# Reading a minibinder interface against a Bacillus helicase-associated domain-containing protein

The starting design is a 70-residue helical minibinder that lays its third helix across a helicase-associated domain-containing protein from Bacillus. The target sequence used here may represent a single domain of that protein.

Starting design: SFSEDTQSPEGIRANLDEVQRLGDAGLLDEAIRALRALAARNPKFDYYLAMAEFERRILRRERRGARRRR

Target: MPTKDKPVSKWNTRDFQAYLKAEHERLYGVPYVPMRGWKAEAGMLGSWVGTKRKPGEYGPEVTKRFIDLCFAEYRPNPQYPGISFGWMKTYMGRNLQRAVAEIKAEAAAQQRREQQAEIGDDFY

In silico complex, binder last:
Amino acid sequence: MPTKDKPVSKWNTRDFQAYLKAEHERLYGVPYVPMRGWKAEAGMLGSWVGTKRKPGEYGPEVTKRFIDLCFAEYRPNPQYPGISFGWMKTYMGRNLQRAVAEIKAEAAAQQRREQQAEIGDDFY
Amino acid sequence: SFSEDTQSPEGIRANLDEVQRLGDAGLLDEAIRALRALAARNPKFDYYLAMAEFERRILRRERRGARRRR
């Protein structure tokens, strides 16, 4: 589990794997086991999150929001008491567009607050 | 190695660790065969079998897509 002091913008694929493992166990009570192995899962995550050598397609903030939306939406059942990142991509992909929109809206709202603070400083 | 204990939490964890070692080694078909045998003895393995079969379907789709590209 990444520490709560590490900003999501700094998370790497190892941090995301720890997050998936910890949250899956917490939410569903069953171990998270990447059936193609952790290396293949790191490759899937790395293409979204990015590495030091290559920018990710969506970055860590969008990726975390997508994962959180998928965990919040998924309702365990006896046949599928849990999920995986591969499952999320395959069956819950609509949450990616939602994650992009939410991160964009939050960034715009923060920029507006910063601009309003600057305008306030300029007024007598 | 696989544990003969398929019922206790420790035995389940040990057997899942061994399944994951097969997956890490790229031996997904072997992992699925092992999970079928485990699921026959304890239905808690049904979920892991279903997830392994899902991952194999996705992997096969990816490999077919790659062969069709120039």

Along helix 3, binder Tyr47, Ala50, Met51 and Phe54 meet a target loop and helix running from Tyr80 to Tyr91. Binder Tyr48, Ala52, Glu55, Leu59 and Glu62 face another target loop, from Pro31 to Arg36. From helix 1, binder Gln20 and Asp24 reach target Trp38, while binder Leu28 in helix 2 rests on target Met35.

All structures here are generated by a model, and all outcomes are predicted by scoring them, so nothing is measured. Each variant is made from the best design so far, called the incumbent, and compared with it.

## 1. Thr6Val

Q: What does Thr6Val do in a loop near the binder's N-terminus?

A: Predicted affinity is essentially unchanged. Neither threonine nor valine keeps a lasting contact with the target, which probably explains the indifference. Binder Asp24 picks up packing against target Gly37, but the starting design remains the incumbent.

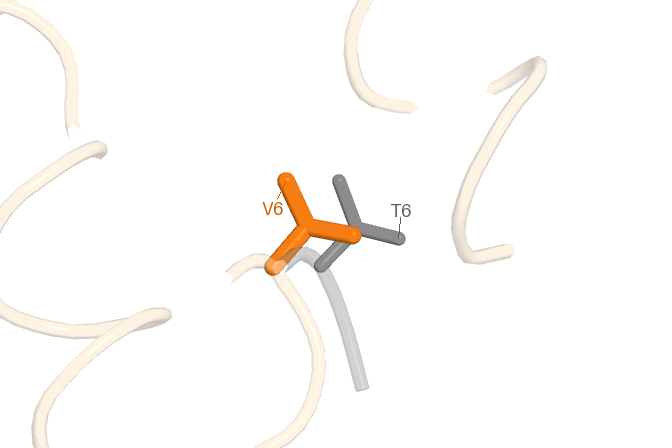
Thr6Val, with the old side chain gray and the new one orange; target residues, blue in close-ups, are too distant to appear here. Each close-up shows one of several predicted models, with close polar atoms joined by dashes; the description keeps to bonds found in a majority of the models.

## 2. Leu59Glu

Q: How does Leu59Glu, which adds an acid to helix 3, fare?

A: It brings a large predicted loss. Binder Leu59 lies against target Arg36, and although glutamate might seem a natural partner for arginine, the variant cannot be placed reliably on the target. Leucine may serve to cover the arginine's hydrocarbon stem, while another acid could repel binder Glu55 and Glu62.

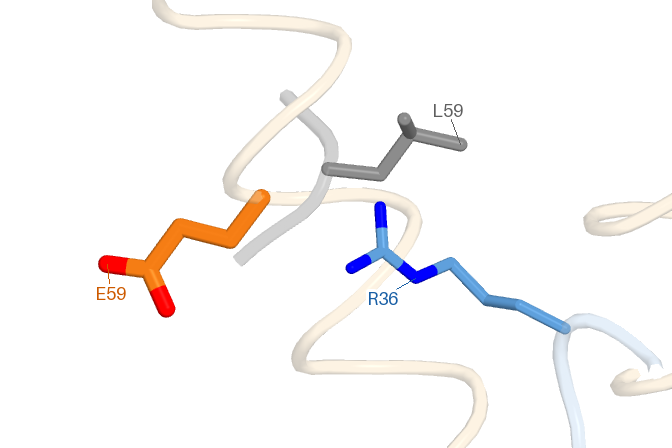
Leu59Glu laid onto the earlier design's pose, beside target Arg36.

## 3. Tyr48Asp

Q: What follows when Tyr48Asp trades a helix 3 ring for a short acid?

A: Predicted affinity falls sharply. Binder Tyr48 hydrogen-bonds to the backbone of target Pro31 and nestles against target Val33 and Met35. The variant has no dependable binding pose. Aspartate is probably too short for that bond and too polar for those greasy neighbours.

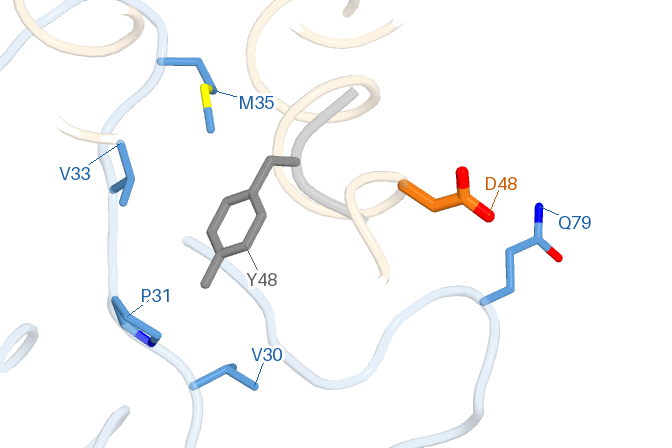
Tyr48Asp overlaid on the earlier pose, with target Val30, Pro31, Val33, Met35 and Gln79.

## 4. Gly23Asp

Q: Gly23Asp gives a helix 1 glycine a side chain. What is the result?

A: The variant is far inferior by the score. Binder Gly23 only grazes target Met35, Arg36 and Gly37, and with aspartate the model finds no convincing arrangement. A likely reading is that the target loop passes too close to admit a charged side chain.

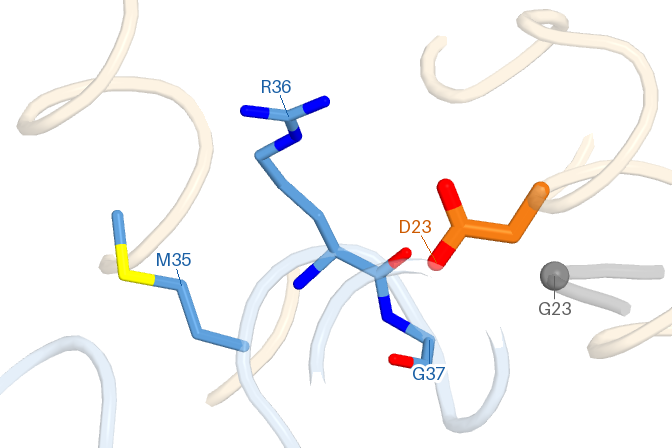
Gly23Asp next to target Met35, Arg36 and Gly37.

## 5. Ala52Gly

Q: What happens when Ala52Gly removes a methyl group from helix 3?

A: The edit is computed to be unfavorable. That methyl sits against target Met35, and without it the binder's placement becomes uncertain. Lost packing could be responsible, as could glycine's tendency to loosen a helix.

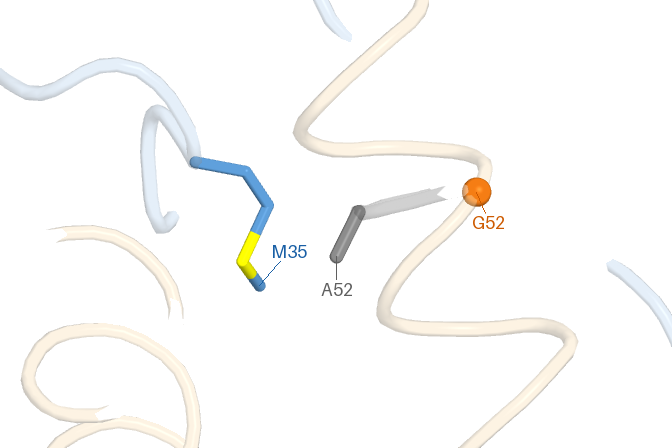
Ala52Gly superimposed on the earlier pose, near target Met35.

## 6. Tyr47Asp

Q: How does the design respond to Tyr47Asp in helix 3?

A: It underperforms in silico by a wide margin. Binder Tyr47 lies along target Tyr80, Pro81 and Gly82, and hydrogen-bonds to target His24 and the backbone of target Ile83. No trustworthy pose emerges with aspartate, which presumably cannot cover this broad surface and is costly to strip of water.

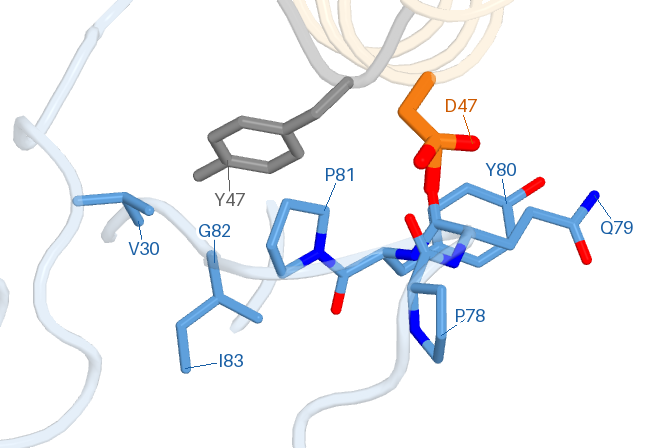
Tyr47Asp among target residues including Tyr80, Pro81, Gly82 and Ile83.

## 7. Leu28Glu

Q: What comes of placing a charge on helix 2 with Leu28Glu?

A: Predicted affinity falls. Binder Leu28 leans on target Met35, whereas the glutamate variant settles into no clear position. Methionine's nonpolar side chain plausibly prefers a hydrocarbon neighbour to a carboxylate, even with target Arg36 close by.

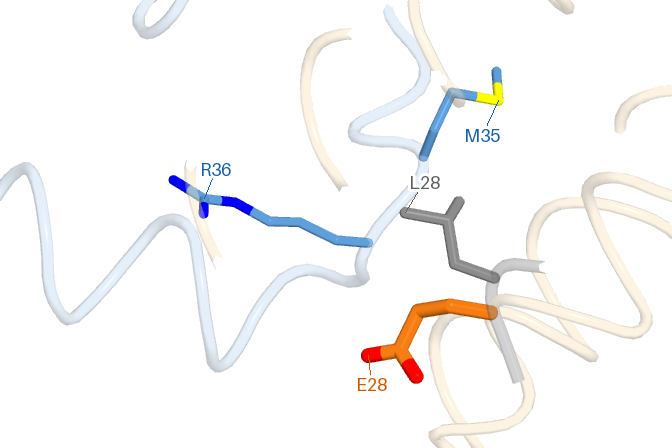
Leu28Glu with target Met35 and Arg36.

## 8. Tyr48Asn

Q: Tyr48Asn puts a neutral amide in place of the tyrosine. How does it compare with the incumbent?

A: The predicted loss is large. The ring that reached the target's Pro31 backbone and covered its Val33 and Met35 is gone, and the modelled complex is unreliable. Since asparagine and aspartate both do badly, the missing tyrosine is a better explanation than charge alone.

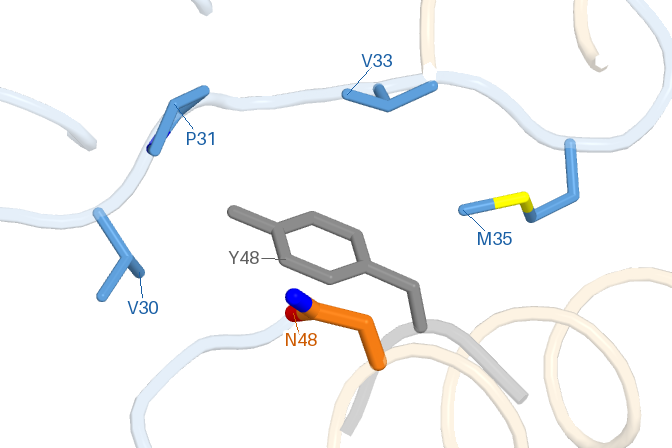
Tyr48Asn laid onto the earlier pose, with target Val30, Pro31, Val33 and Met35.

## 9. Arg57Pro

Q: What is the effect of Arg57Pro in helix 3?

A: This variant is inferior by the score. Binder Arg57 merely brushes target Tyr91, so lost contact hardly explains why the pose becomes doubtful. Proline lacks the backbone NH that a helix uses for hydrogen bonding, and it may distort the helix carrying most of the interface.

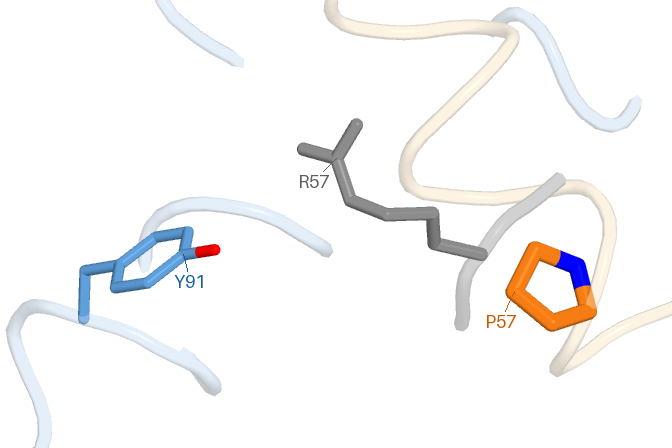
Arg57Pro beside target Tyr91.

## 10. Glu55Gln

Q: Glu55Gln keeps a helix 3 side chain's shape and removes its charge. What happens?

A: Predicted affinity falls steeply. Binder Glu55 forms a salt bridge with target Arg36, hydrogen-bonds to target Ser84, and presses against the target's Met35 and Arg36. The glutamine variant yields no credible pose. With size nearly constant, the negative charge looks like the important property.

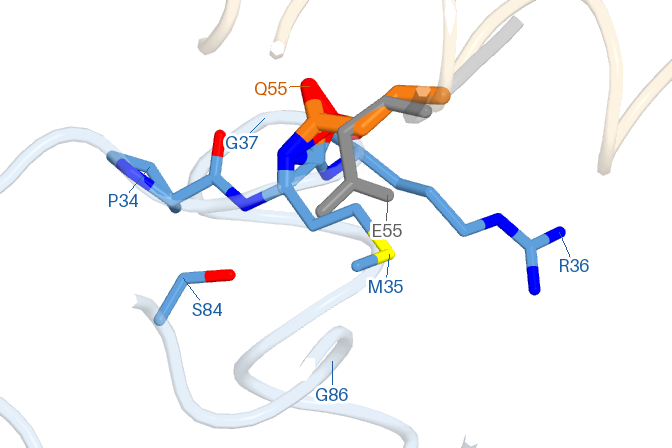
Glu55Gln among target residues including Met35, Arg36 and Ser84.

## 11. Tyr47Ser

Q: How does Tyr47Ser, which offers a hydroxyl on a much smaller side chain, perform?

A: It underperforms in silico, and the starting design is still the incumbent. The model cannot position this variant with confidence. Serine probably falls short of tyrosine's hydrogen-bond partners, target His24 and Ile83, and it has no ring to lay over target Tyr80, Pro81 and Gly82.

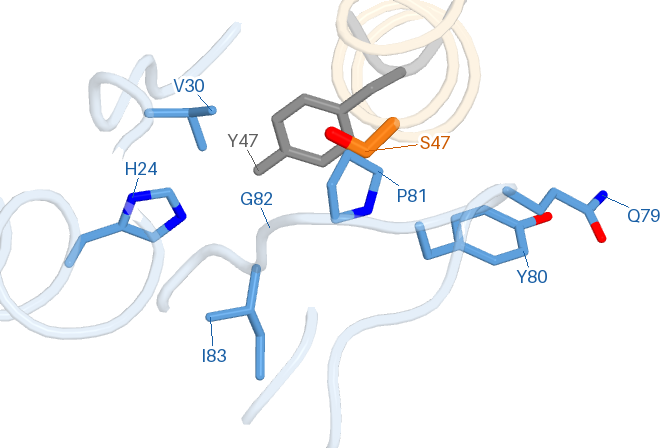
Tyr47Ser with target His24, Val30 and the stretch from Gln79 to Ile83.

## 12. Ile58Glu

Q: What does Ile58Glu, a swap of hydrocarbon for acid in helix 3, bring?

A: Predicted affinity rises, and this variant becomes the incumbent. Binder Ile58 scarcely reached target Thr90, but glutamate both rests against it and hydrogen-bonds to it. A long, flexible acceptor seems well matched to the threonine hydroxyl.

Other contacts shift too and may contribute. Binder Tyr47 loses its hydrogen bond to target His24 and gains one to the backbone of target Gly82, while binder Met51 now touches target Met35.

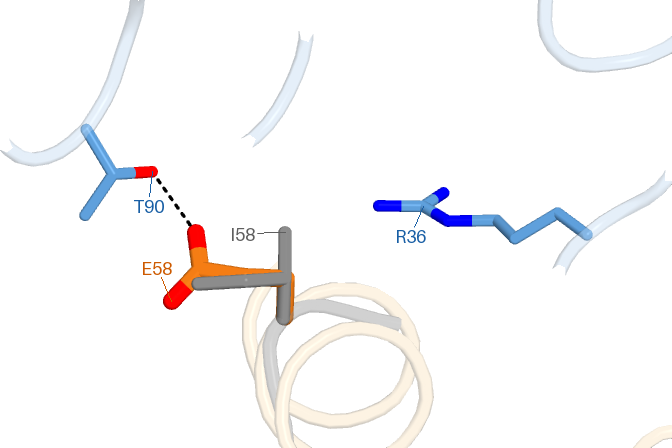
Ile58Glu with target Arg36 and Thr90.

## 13. Glu58Ser

Q: What if Glu58Ser puts a short polar residue at the same position?

A: The result is a predicted loss, so Glu58 stays. Serine makes only glancing contact with target Arg36 and Thr90, and the hydrogen bond to the threonine disappears, as does binder Met51's packing against target Met35. Polarity alone appears insufficient without glutamate's reach or charge.

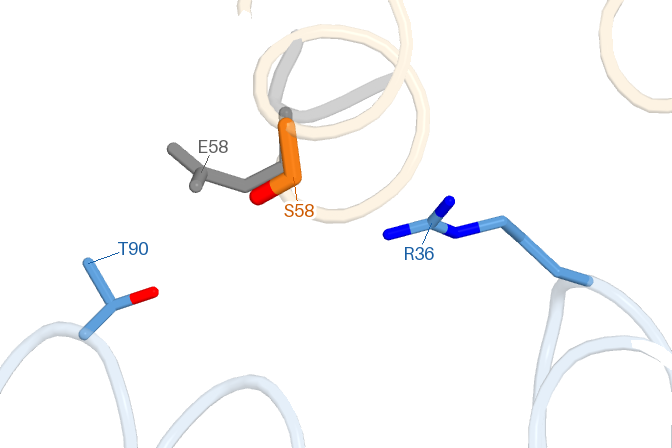
Glu58Ser near target Arg36 and Thr90.

## 14. Glu62Gln

Q: Farther along helix 3, how does Glu62Gln turn out?

A: It is computed to be strongly unfavorable. The salt bridge from binder Glu62 to target Arg36 gives way to a faint touch. Binder Met51 and Glu55 also lose their packing against target Met35, and binder Tyr47 loses its bond to the target's Gly82 backbone, although binder Tyr48 registers a gained bond to the target's Pro31 backbone. The charge pair may help seat the whole helix.

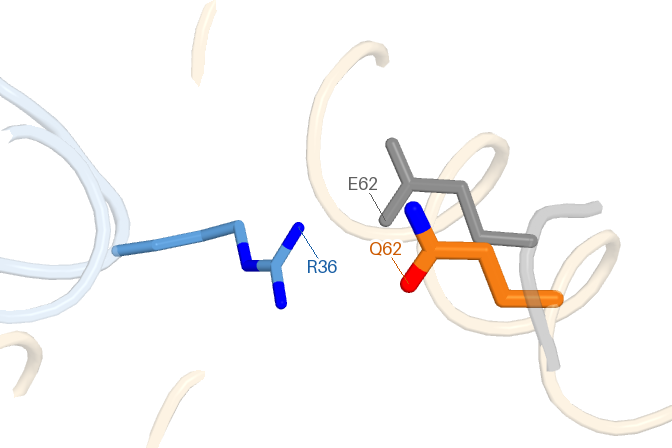
Glu62Gln beside target Arg36.

## 15. Phe54Tyr

Q: Phe54Tyr adds a hydroxyl to a ring in the middle of helix 3. What does that do?

A: Predicted affinity falls a long way. Binder Phe54 fits against target Gly86, Trp87, Thr90 and Tyr91, while the tyrosine variant lacks a well-defined pose. The site may have no room for the hydroxyl, or may bury it without a partner.

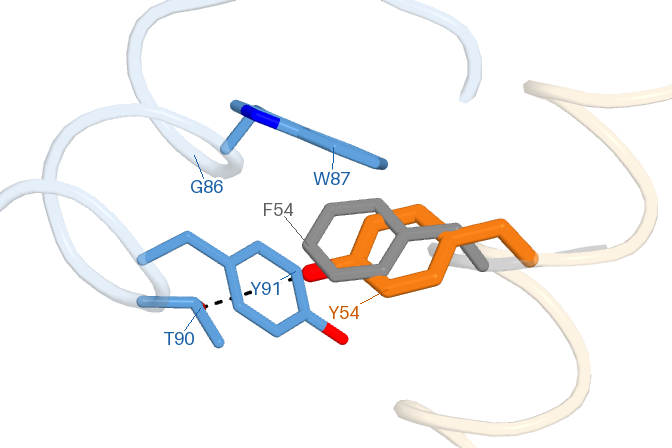
Phe54Tyr with target Gly86, Trp87, Thr90 and Tyr91.

## 16. Tyr47Gln

Q: Where does Tyr47Gln, with its long, neutral amide, leave the design?

A: It is far inferior by the score. In the incumbent, binder Tyr47 covers target Tyr80, Pro81 and Gly82 and bonds to the target backbone at Gly82 and Ile83. Glutamine leaves the binding geometry unresolved. Aspartate, serine and glutamine all do worse than tyrosine, which suggests that this loop favors a broad ring.

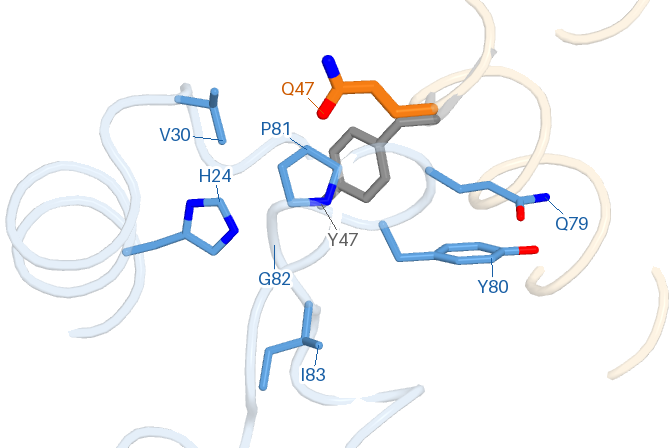
Tyr47Gln among target residues including His24, Tyr80, Pro81, Gly82 and Ile83.

## 17. Phe54Gln

Q: What happens when Phe54Gln exchanges the phenyl ring for a flexible amide?

A: The variant underperforms in silico. Glutamine keeps contact with target Trp87 and hydrogen-bonds to target Tyr91, but gives up the ring's packing against target Gly86, Thr90 and Tyr91. Binder Glu58 also loses its bond to target Thr90.

In helix 1, binder Arg13 gains a salt bridge with target Glu25, and binder Leu16 meets target Pro31 and Val33. These additions apparently do not make up for the losses.

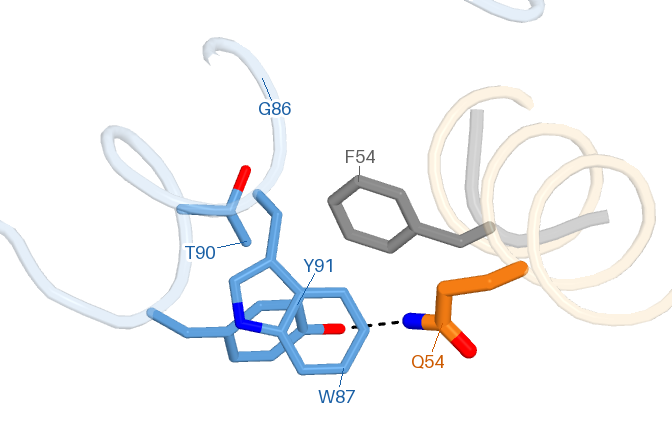
Phe54Gln facing target Gly86, Trp87, Thr90 and Tyr91.

## 18. Gln20Ala

Q: How does Gln20Ala, which shortens a helix 1 side chain, fare?

A: It delivers a large predicted gain and is kept alongside Ile58Glu. In the incumbent, binder Gln20 rests on target Pro34, whereas alanine only skims target Val33, Gly37 and Trp38. The new interactions lie elsewhere: binder Arg13 forms a salt bridge with target Glu25, and binder Leu16 settles against target Pro31 and Val33. Binder Met51 loses its contact with target Met35.

A small residue that favors helices may let helix 1 sit closer to the target. The same new contacts appear with Phe54Gln, but here they come with binder Phe54's packing and Glu58's hydrogen bond intact.

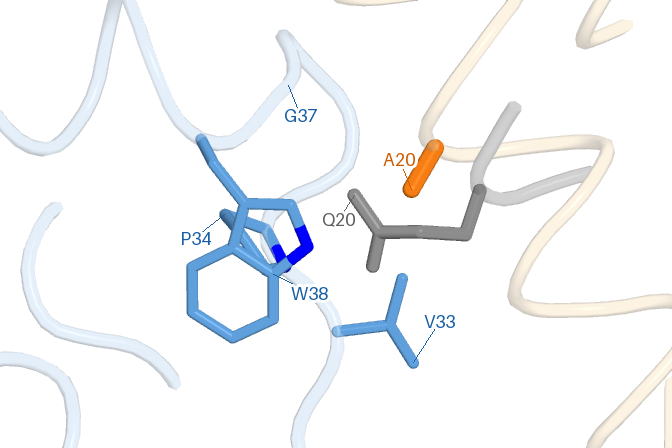
Gln20Ala with target Val33, Pro34, Gly37 and Trp38.

## What this target wants from a binder

The best design overall is Gln20Ala/Ile58Glu. It far outperforms the starting design in silico, and its interface is predicted with confidence.

Final design: SFSEDTQSPEGIRANLDEVARLGDAGLLDEAIRALRALAARNPKFDYYLAMAEFERRELRRERRGARRRR

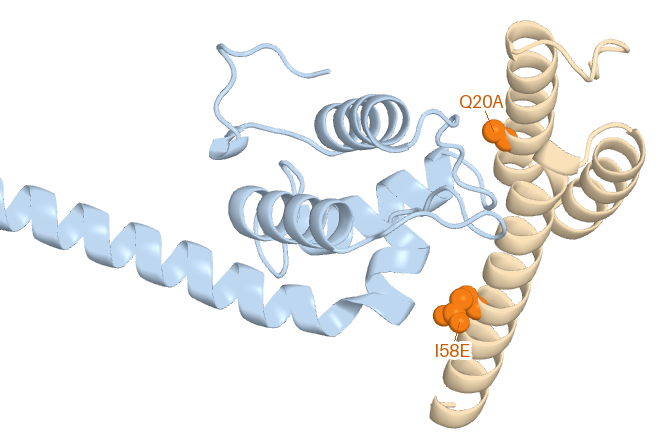
The final complex, with the target pale blue, the binder pale orange and the Gln20Ala/Ile58Glu side chains as orange spheres.

The predictions favor an aromatic core on binder helix 3. Tyrosine at position 47 covers the target loop from Tyr80 to Ile83, and tyrosine at 48 spans target Pro31, Val33 and Met35, each combining packing with hydrogen bonding to the target backbone. Phenylalanine at 54 suits the target surface around Trp87 and Tyr91.

Around target Arg36, they favor glutamates at binder positions 55 and 62, with a nonpolar leucine between them at 59. Glutamate at 58 reaches target Thr90. Near target Met35, binder Ala52 is preferred to glycine and Leu28 to glutamate, although Leu28 is not among the final contacts. On helix 1, small residues are favored at 20 and 23, with binder Arg13, Leu16, Val19 and Asp24 extending the interface. Binder Arg13 pairs with target Glu25 but also lies near the like charge of target Lys21.

The predictions argue against replacing the aromatic rings with smaller polar groups, adding a hydroxyl at binder position 54, neutralizing the acids at 55 or 62, placing acids at 23, 28 or 59, and putting glycine at 52 or proline at 57 in the helix that carries the interface.